# Side-chain replacements in a minibinder against ribosomal protein uS4

Target, bacterial small ribosomal subunit protein uS4: MSEYSAQLREKQKLRRIYGLQERQFRGFFGKAERRAGITGEHLLKLLECRLDNVVYRLGFASSRKEARQLVNHGHLLLNGRKTDIPACVVKAGDVVEVRERSRALVPVLSALEAVDGRGIPGWLELDRATFKGTVRALPTKEEIALPVNEQMVVELYSR

Starting design, a 91-residue minibinder: NNKEEFEKKEKELKDKLQEEIEKREDKLGEEFVKKVKEFLDTGYEKGILQPELLKELIEQVKKMSPEEVKELMEKLMVFFKPFIEEAKAEQ

This is the structural model for those sequences.
């Protein structure tokens, strides 16, 4: 029971970091499980590469919740096309852009003012002048650097 | 499809445990059984109660008197209370 509780706490922690409901999170676990290789690493990479998270990491939003709202409301382009699906998983080479008519939004400008203090992950590149971010490569587990033992999450869902 | 079929089997475990509790309603009381059923529903839906735990609980409950079932369910509800409350607050 104490091992179960620890695994459950770790799953809840990871799920809350990305702001997902259980069904959404379990869906991503399923995607990770079907890939060849280390399931825990795939899970972290899939979660980190969600469009809403990438919008947050690039500095277009001050939180993942705010990023999700920006995406849902059609303020983001992915490779030049409006993409309003926060769960969309980005790929290396993808370009995420705040569409022109949304660049004056206070939440976006406020987030960009603060991004230097927070930092931008090395696997992403921000061009502030054009409101464009590029996915340079898919992140490694080490680059994601969350305070979560993802193996415990895998163990919970294997029980 | 395979995913939909697995979800049906997991839900069947939760339903079966509820059924085992319901069999003892005369001794446990309607209010207690309602509370346990709500706990099991939320615990399953929010991923707090995984299939192997549900299977273990079903096997234990089948062997227990109504008084033993009450004690077990009360202990589980106390143990998982923080997780249940956090899950409800997230809505």

The site was mostly helical, with hydrophobic patches among many basic side chains. Binder F79, F80 and F83, on helix 4, covered target M1, Y4, S5, L8 and R9. A binder loop, with the end of helix 2, made backbone hydrogen bonds to target Y4 and K11, and its Q50 reached target L156 and Y157. Binder E10, E86 and E90 paired with target arginines.

All structures and binding outcomes here were computed, with no affinity measurements behind them. Each variant was built on the working design, the best so far, and compared with it.

## F79Y

F79Y was predicted to be strongly deleterious. Like phenylalanine, the tyrosine packed on target M1 and S5, and it added a hydrogen bond to the M1 backbone. The contacts do not explain the loss, though the new bond may not have repaid the cost of pulling a hydroxyl out of water.

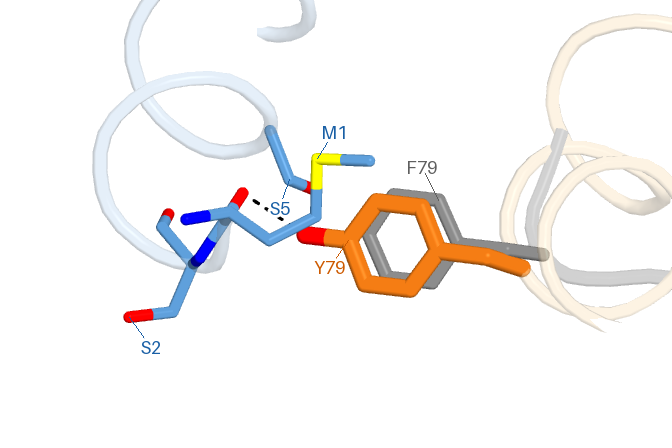
F79Y beside target M1, S2 and S5, with the old side chain gray, the new one orange and target residues blue. Here and below, any dashes link polar atoms that lie close in one sampled model; some don't hold up in repeat predictions, and the text doesn't count them.

## G47Y+F80N+F83K

G47Y+F80N+F83K came out far behind in the prediction, with no reliable bound arrangement. Binder F80 and F83 had both covered target L8. Making them polar probably weakened that hydrophobic patch and put positive charge near target R9, while tyrosine may have strained the loop at binder position 47.

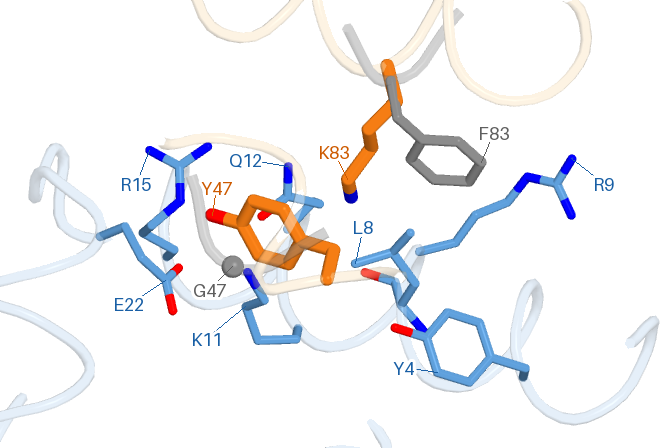
G47Y and F83K, laid onto the earlier design's pose, near target L8, R9, K11 and Q12.

## Q50S+L53H+F79L

Q50S+L53H+F79L was much less likely to bind, by the model, which could not place it with confidence. Binder Q50 and L53 had packed on target Y4, and F79 on target M1 and S5. Smaller or more polar side chains plausibly covered this corner less well.

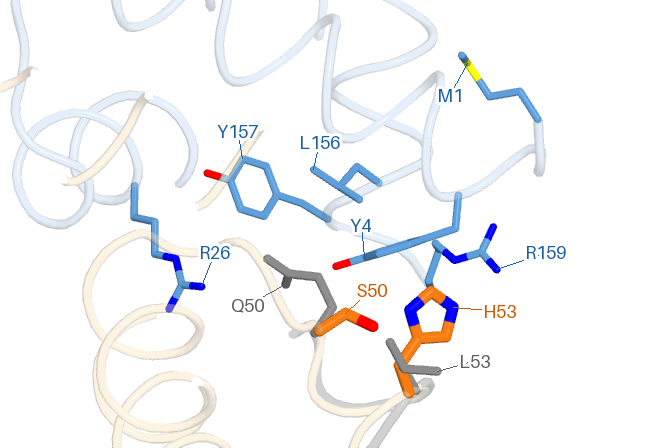
Q50S and L53H near target M1, Y4, L156 and Y157.

## K3F+E7L+I48M

K3F+E7L+I48M came out ahead in the prediction and became the working design. Binder K3 and E7 had made no lasting target contact. Now F3 packed on target R26, F29, G30 and Y157, its backbone hydrogen-bonded to target E33, and L7 lay against target R26. M48 kept the isoleucine's contacts with target Y4 and L8.

Elsewhere, binder F6 gained packing on target Y157 as Q50 lost it, and binder E52 and E86 formed salt bridges with target R159 and R9, respectively. The new hydrophobic patch is a likely explanation, since a glycine leaves room for a ring on a helix surface and an arginine's stem is nonpolar. No single replacement can be credited.

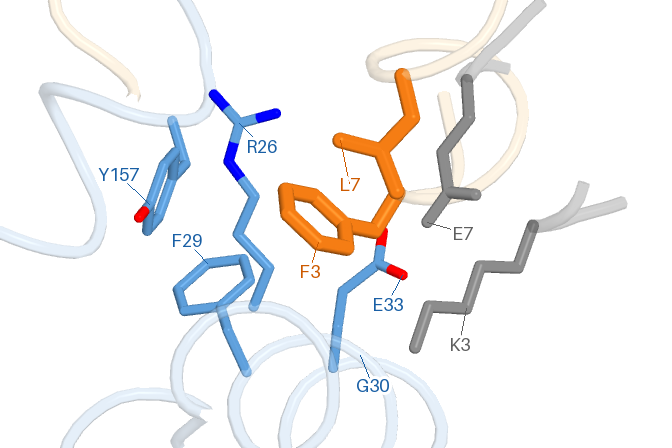
K3F and E7L by target R26, F29, G30, E33 and Y157, with the old binder laid onto the new pose.

## K46F

K46F was predicted to be beneficial and was carried forward. Either residue hydrogen-bonded to target K11 through its backbone, and the ring gained no steady packing. Binder E86 even lost its salt bridge to target R9 and its packing on R16. These contacts leave the gain unexplained, though removing positive charge near a basic target may have helped.

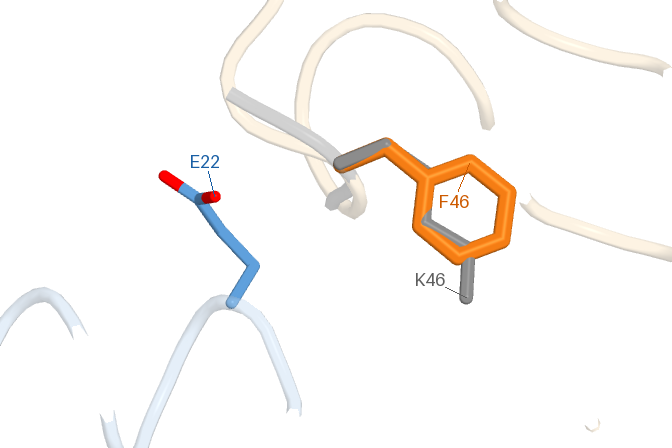
K46F with target E22.

## G43L+Y44K+Q50I

G43L+Y44K+Q50I outperformed in silico, giving a new working design. Binder positions 43 and 44 had no steady target contact before or after. I50 kept the glutamine's packing on target Y4, L156 and R159 but lost its backbone hydrogen bond to Y4. Binder G47 regained a backbone bond to target K11, while L53, F79 and F80 each shed some packing.

Isoleucine may suit these largely nonpolar neighbors, and leucine may stabilize helix 2 better than glycine, but their effects were not separated.

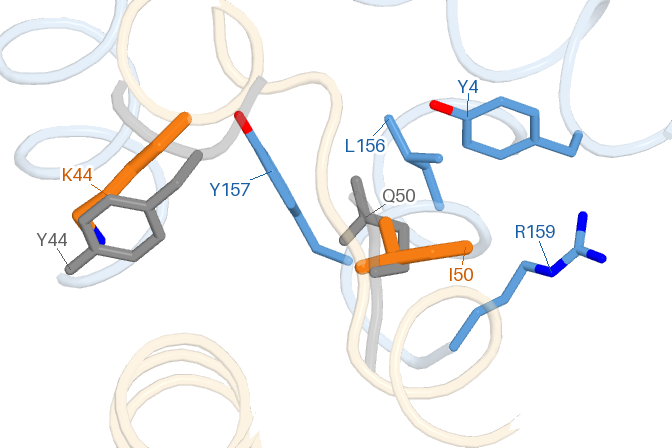
Q50I and Y44K, with target Y4, L156, Y157 and R159.

## F6Y+K44H+M48L

F6Y+K44H+M48L was predicted to impair binding severely. Y6 still packed on target Y157 and R159, H44 stayed off the interface, and L48 preserved the contacts with target Y4 and L8. Binder L53 even regained packing on Y4. Nothing here accounts for so large a drop.

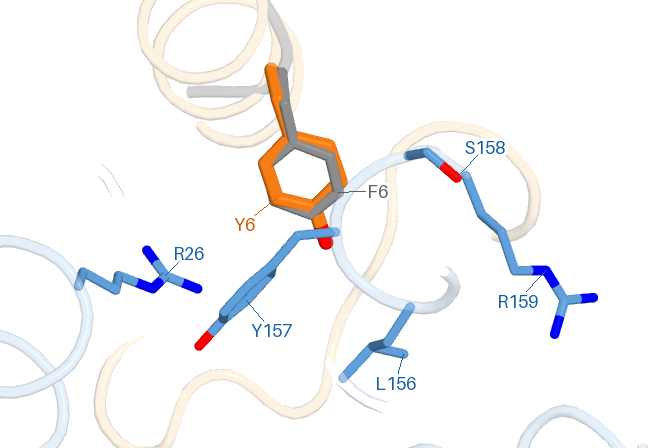
F6Y near target R26, Y157 and R159.

## E10D+K44R+E52K

E10D+K44R+E52K fell far behind in the prediction, and no dependable complex emerged. Binder E10 had paired with target R26, and E52 with target R159, while position 44 had no steady contact. Lysine at 52 would turn attraction into repulsion, and the shorter aspartate might struggle to reach R26.

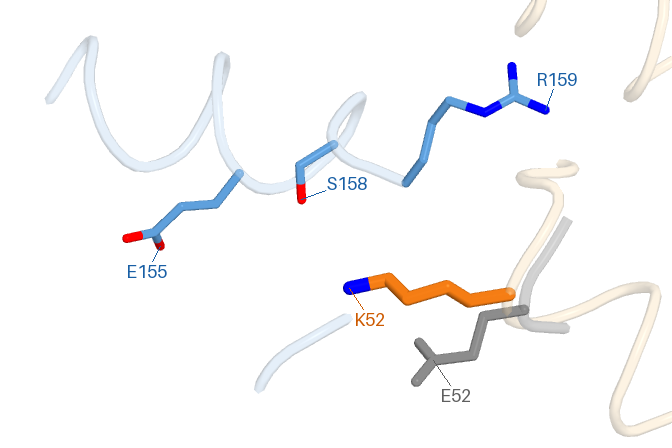
E52K near target E155, S158 and R159.

## L49F+F79M+F83N

L49F+F79M+F83N underperformed in silico. Binder F83 had packed on target S5, L8 and R9, whereas asparagine only grazed L8. M79 kept target M1 but lost Y4, and position 49 remained marginal. New packing by binder L53 and E86 apparently did not make up for the missing rings.

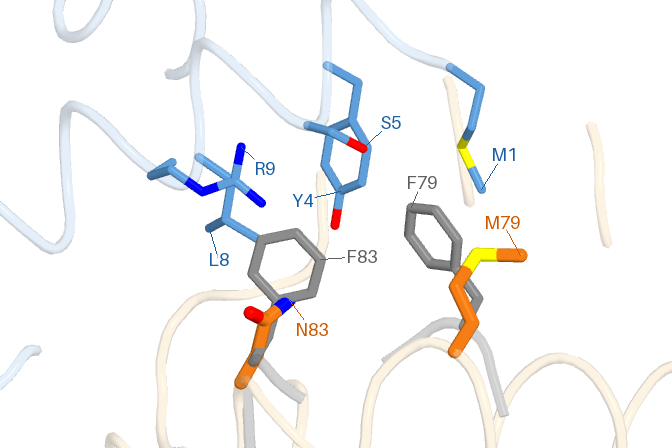
F83N and F79M by target M1, Y4, S5, L8 and R9.

## G47L+F80H+E90K

By the model, G47L+F80H+E90K was far less likely to bind. L47 added packing on target L8 and Q12, and H80 traded packing on target Y4 for a hydrogen bond. K90 put a positive charge beside target R16, where glutamate had formed a salt bridge. Repulsion and lost aromatic packing may have outweighed the gains, which included a salt bridge from binder E4 to target R34.

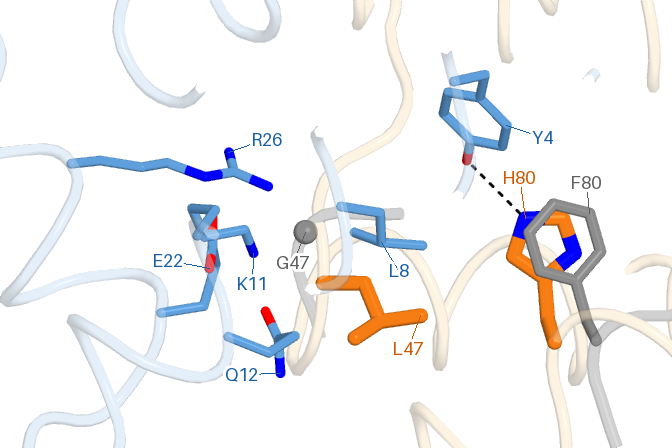
G47L and F80H near target Y4, L8, K11 and Q12.

## F6Y+L53Y+F80Y

The prediction put F6Y+L53Y+F80Y far behind. Y6 kept its packing on target Y157 and R159, and Y80 added a hydrogen bond to target Y4 while still packing on it. Y53 lost the leucine's faint touch on Y4, and binder P51 came off target R159. These small changes explain little, although F6Y was shared with an earlier poorly rated variant.

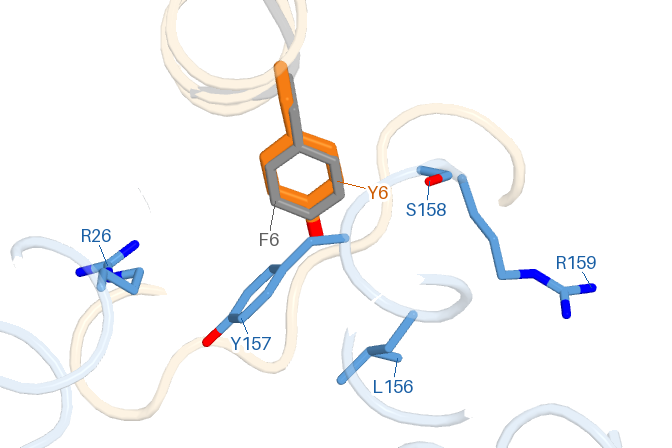
F6Y with target L156, Y157, S158 and R159.

## L7E+R24Y+M48N

L7E+R24Y+M48N was strongly deleterious in the prediction. E7 formed a salt bridge with target R26, on which leucine had packed. N48 kept the methionine's contacts and added a hydrogen bond to target Q12, while binder position 24 stayed away from the target. Positions 7 and 48 may prefer nonpolar side chains, since exposed polar bonds must compete with water.

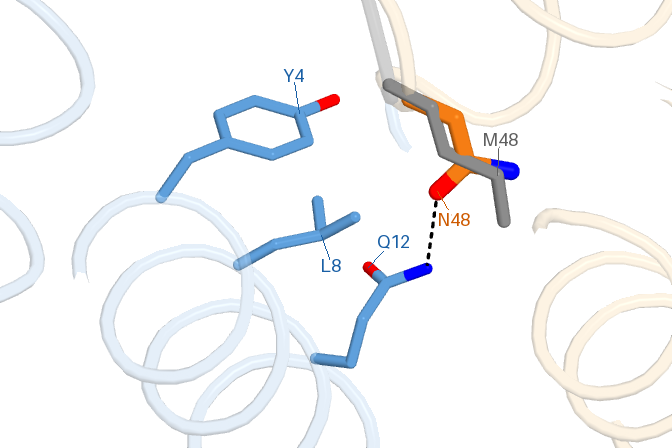
M48N beside target Y4, L8 and Q12.

## F3T+F83R+E86Q

F3T+F83R+E86Q underperformed badly in silico and had no credible docking position. Threonine could hardly fill the space binder F3 had occupied by target F29 and G30. Arginine at 83 would bring like charge toward target R9, and glutamine at 86 cannot form the salt bridge to target R16.

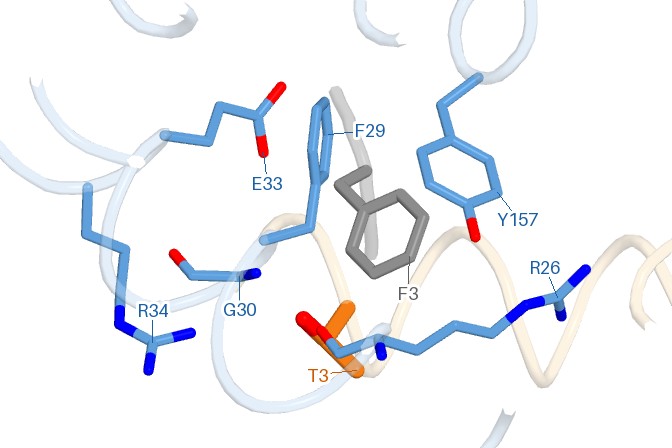
F3T, laid onto the earlier design's pose, near target R26, F29, G30, E33 and Y157.

## F3Y+L49Y+L53M

For F3Y+L49Y+L53M, the model predicted greatly impaired binding. Y3 hydrogen-bonded to the backbone of target R26 but lost packing on Y157. Y49 gained a backbone bond to target Y4, and M53 packed on that residue. Binder P51 and E52 each lost a contact with target R159, suggesting a looser hold on the target's C-terminal end.

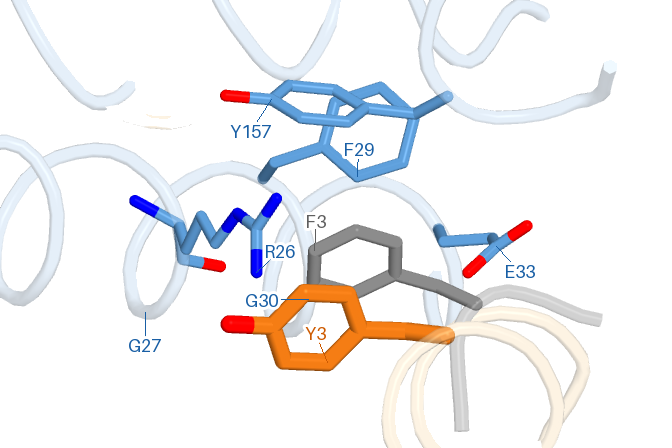
F3Y among target R26, F29, G30, E33 and Y157.

## F80S

F80S was predicted to be deleterious. Phenylalanine had packed on target Y4, while serine made no lasting contact. As the only replacement, it gave direct evidence for the value of F80, whose ring probably shields Y4 in a way a small polar group cannot.

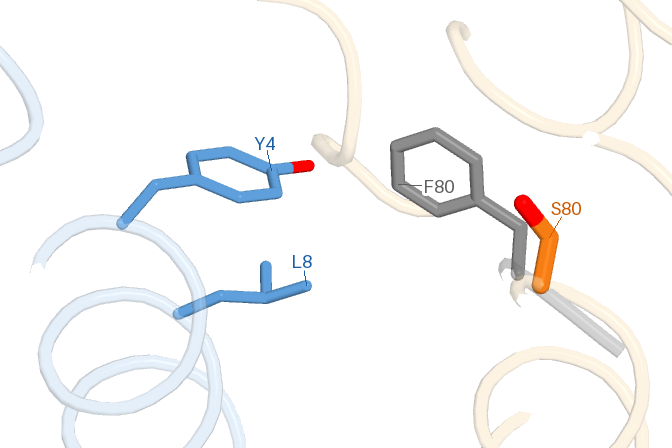
F80S near target Y4 and L8.

## F3L+M48S+E86Q

F3L+M48S+E86Q came out far behind in the prediction, its placement on the target uncertain. It removed the binder ring by target F29 and G30, shortened the side chain on target L8, and neutralized a partner of target R16. Any of these could have contributed.

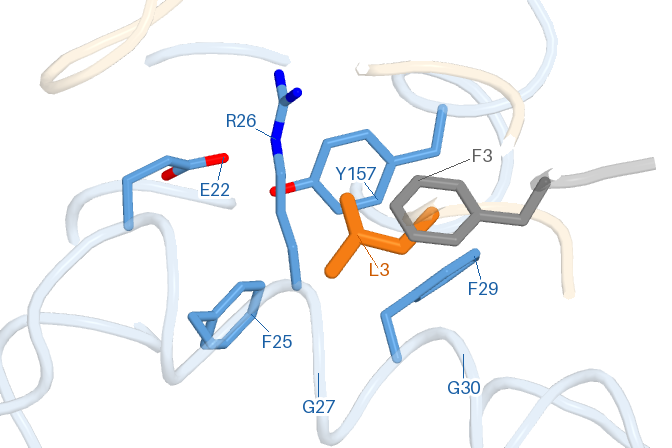
F3L, laid onto the earlier design's pose, near target R26, F29, G30 and Y157.

## F3M+L49Y+E52I

F3M+L49Y+E52I was much less likely to bind, according to the model. M3 reproduced the phenylalanine's contacts, and Y49 only brushed the target. I52 still packed on target R159 but lost both the salt bridge and the backbone hydrogen bond to it. That loss is a plausible cause, though flexible methionine may also substitute poorly for a rigid ring.

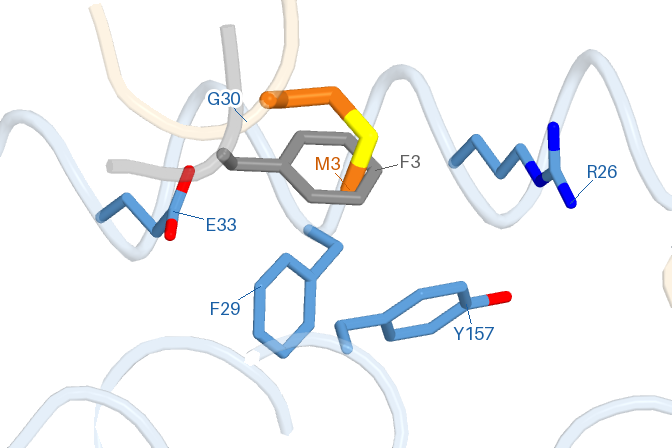
F3M by target R26, F29, G30, E33 and Y157.

## N2V+F6D+E52D

N2V+F6D+E52D underperformed by a wide margin in silico. D6 gave up packing on target Y157 and R159 and sat near the like-charged target E33. D52 lost the salt bridge to R159, and V2 lost a faint contact with E33. Binder F3 also slipped off target F29, G30 and E33, suggesting that the helix 1 patch had loosened.

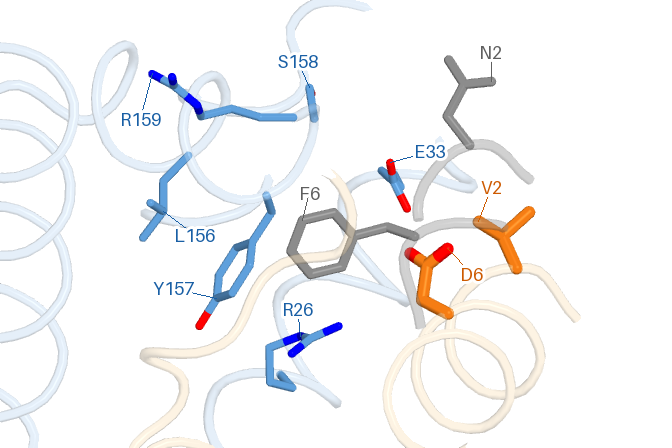
F6D and N2V near target R26, E33, Y157 and R159.

## The final design

The best design overall combined K3F+E7L+I48M, K46F and G43L+Y44K+Q50I. It came out far ahead of the start in the prediction, with a confidently modelled interface.

Final sequence: NNFEEFLKKEKELKDKLQEEIEKREDKLGEEFVKKVKEFLDTLKEFGMLIPELLKELIEQVKKMSPEEVKELMEKLMVFFKPFIEEAKAEQ

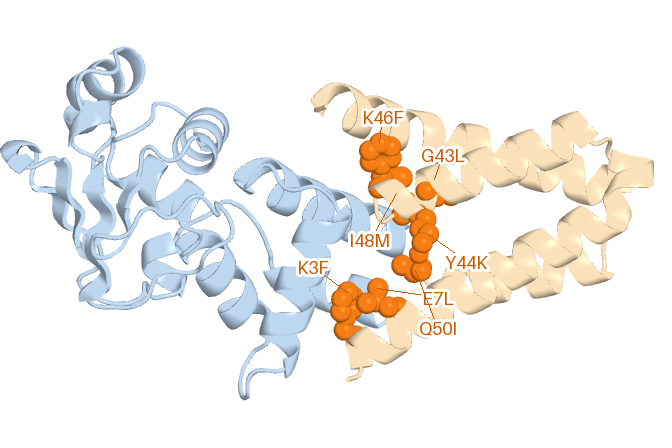
The whole final complex, with the target pale blue, the binder pale orange and side chains that differ from the start as orange spheres.

## What this target wants from a binder

The predictions favored nonpolar cover on two patches. On binder helix 1, F3 lay across target R26, F29, G30 and Y157, flanked by F6 and L7. Around target M1, Y4 and L8, the favored residues were binder F79, F80 and F83, with M48 and I50 from the loop. Binder positions 46 to 48 supplied backbone hydrogen bonds to target K11 and Y4, and phenylalanine was preferred to lysine at 46.

At the rim, the predictions favored glutamates facing arginines: binder E10 with target R26, E52 with target R159, and E86 and E90 with target R16.

They disfavored variants that shortened, neutralized or reversed those acids, or that made the interface phenylalanines smaller or more polar. Even tyrosine fared poorly wherever it replaced phenylalanine, often despite an extra hydrogen bond. Only positions 46, 79 and 80 were tested alone, so the other preferences remain inferences from combined replacements.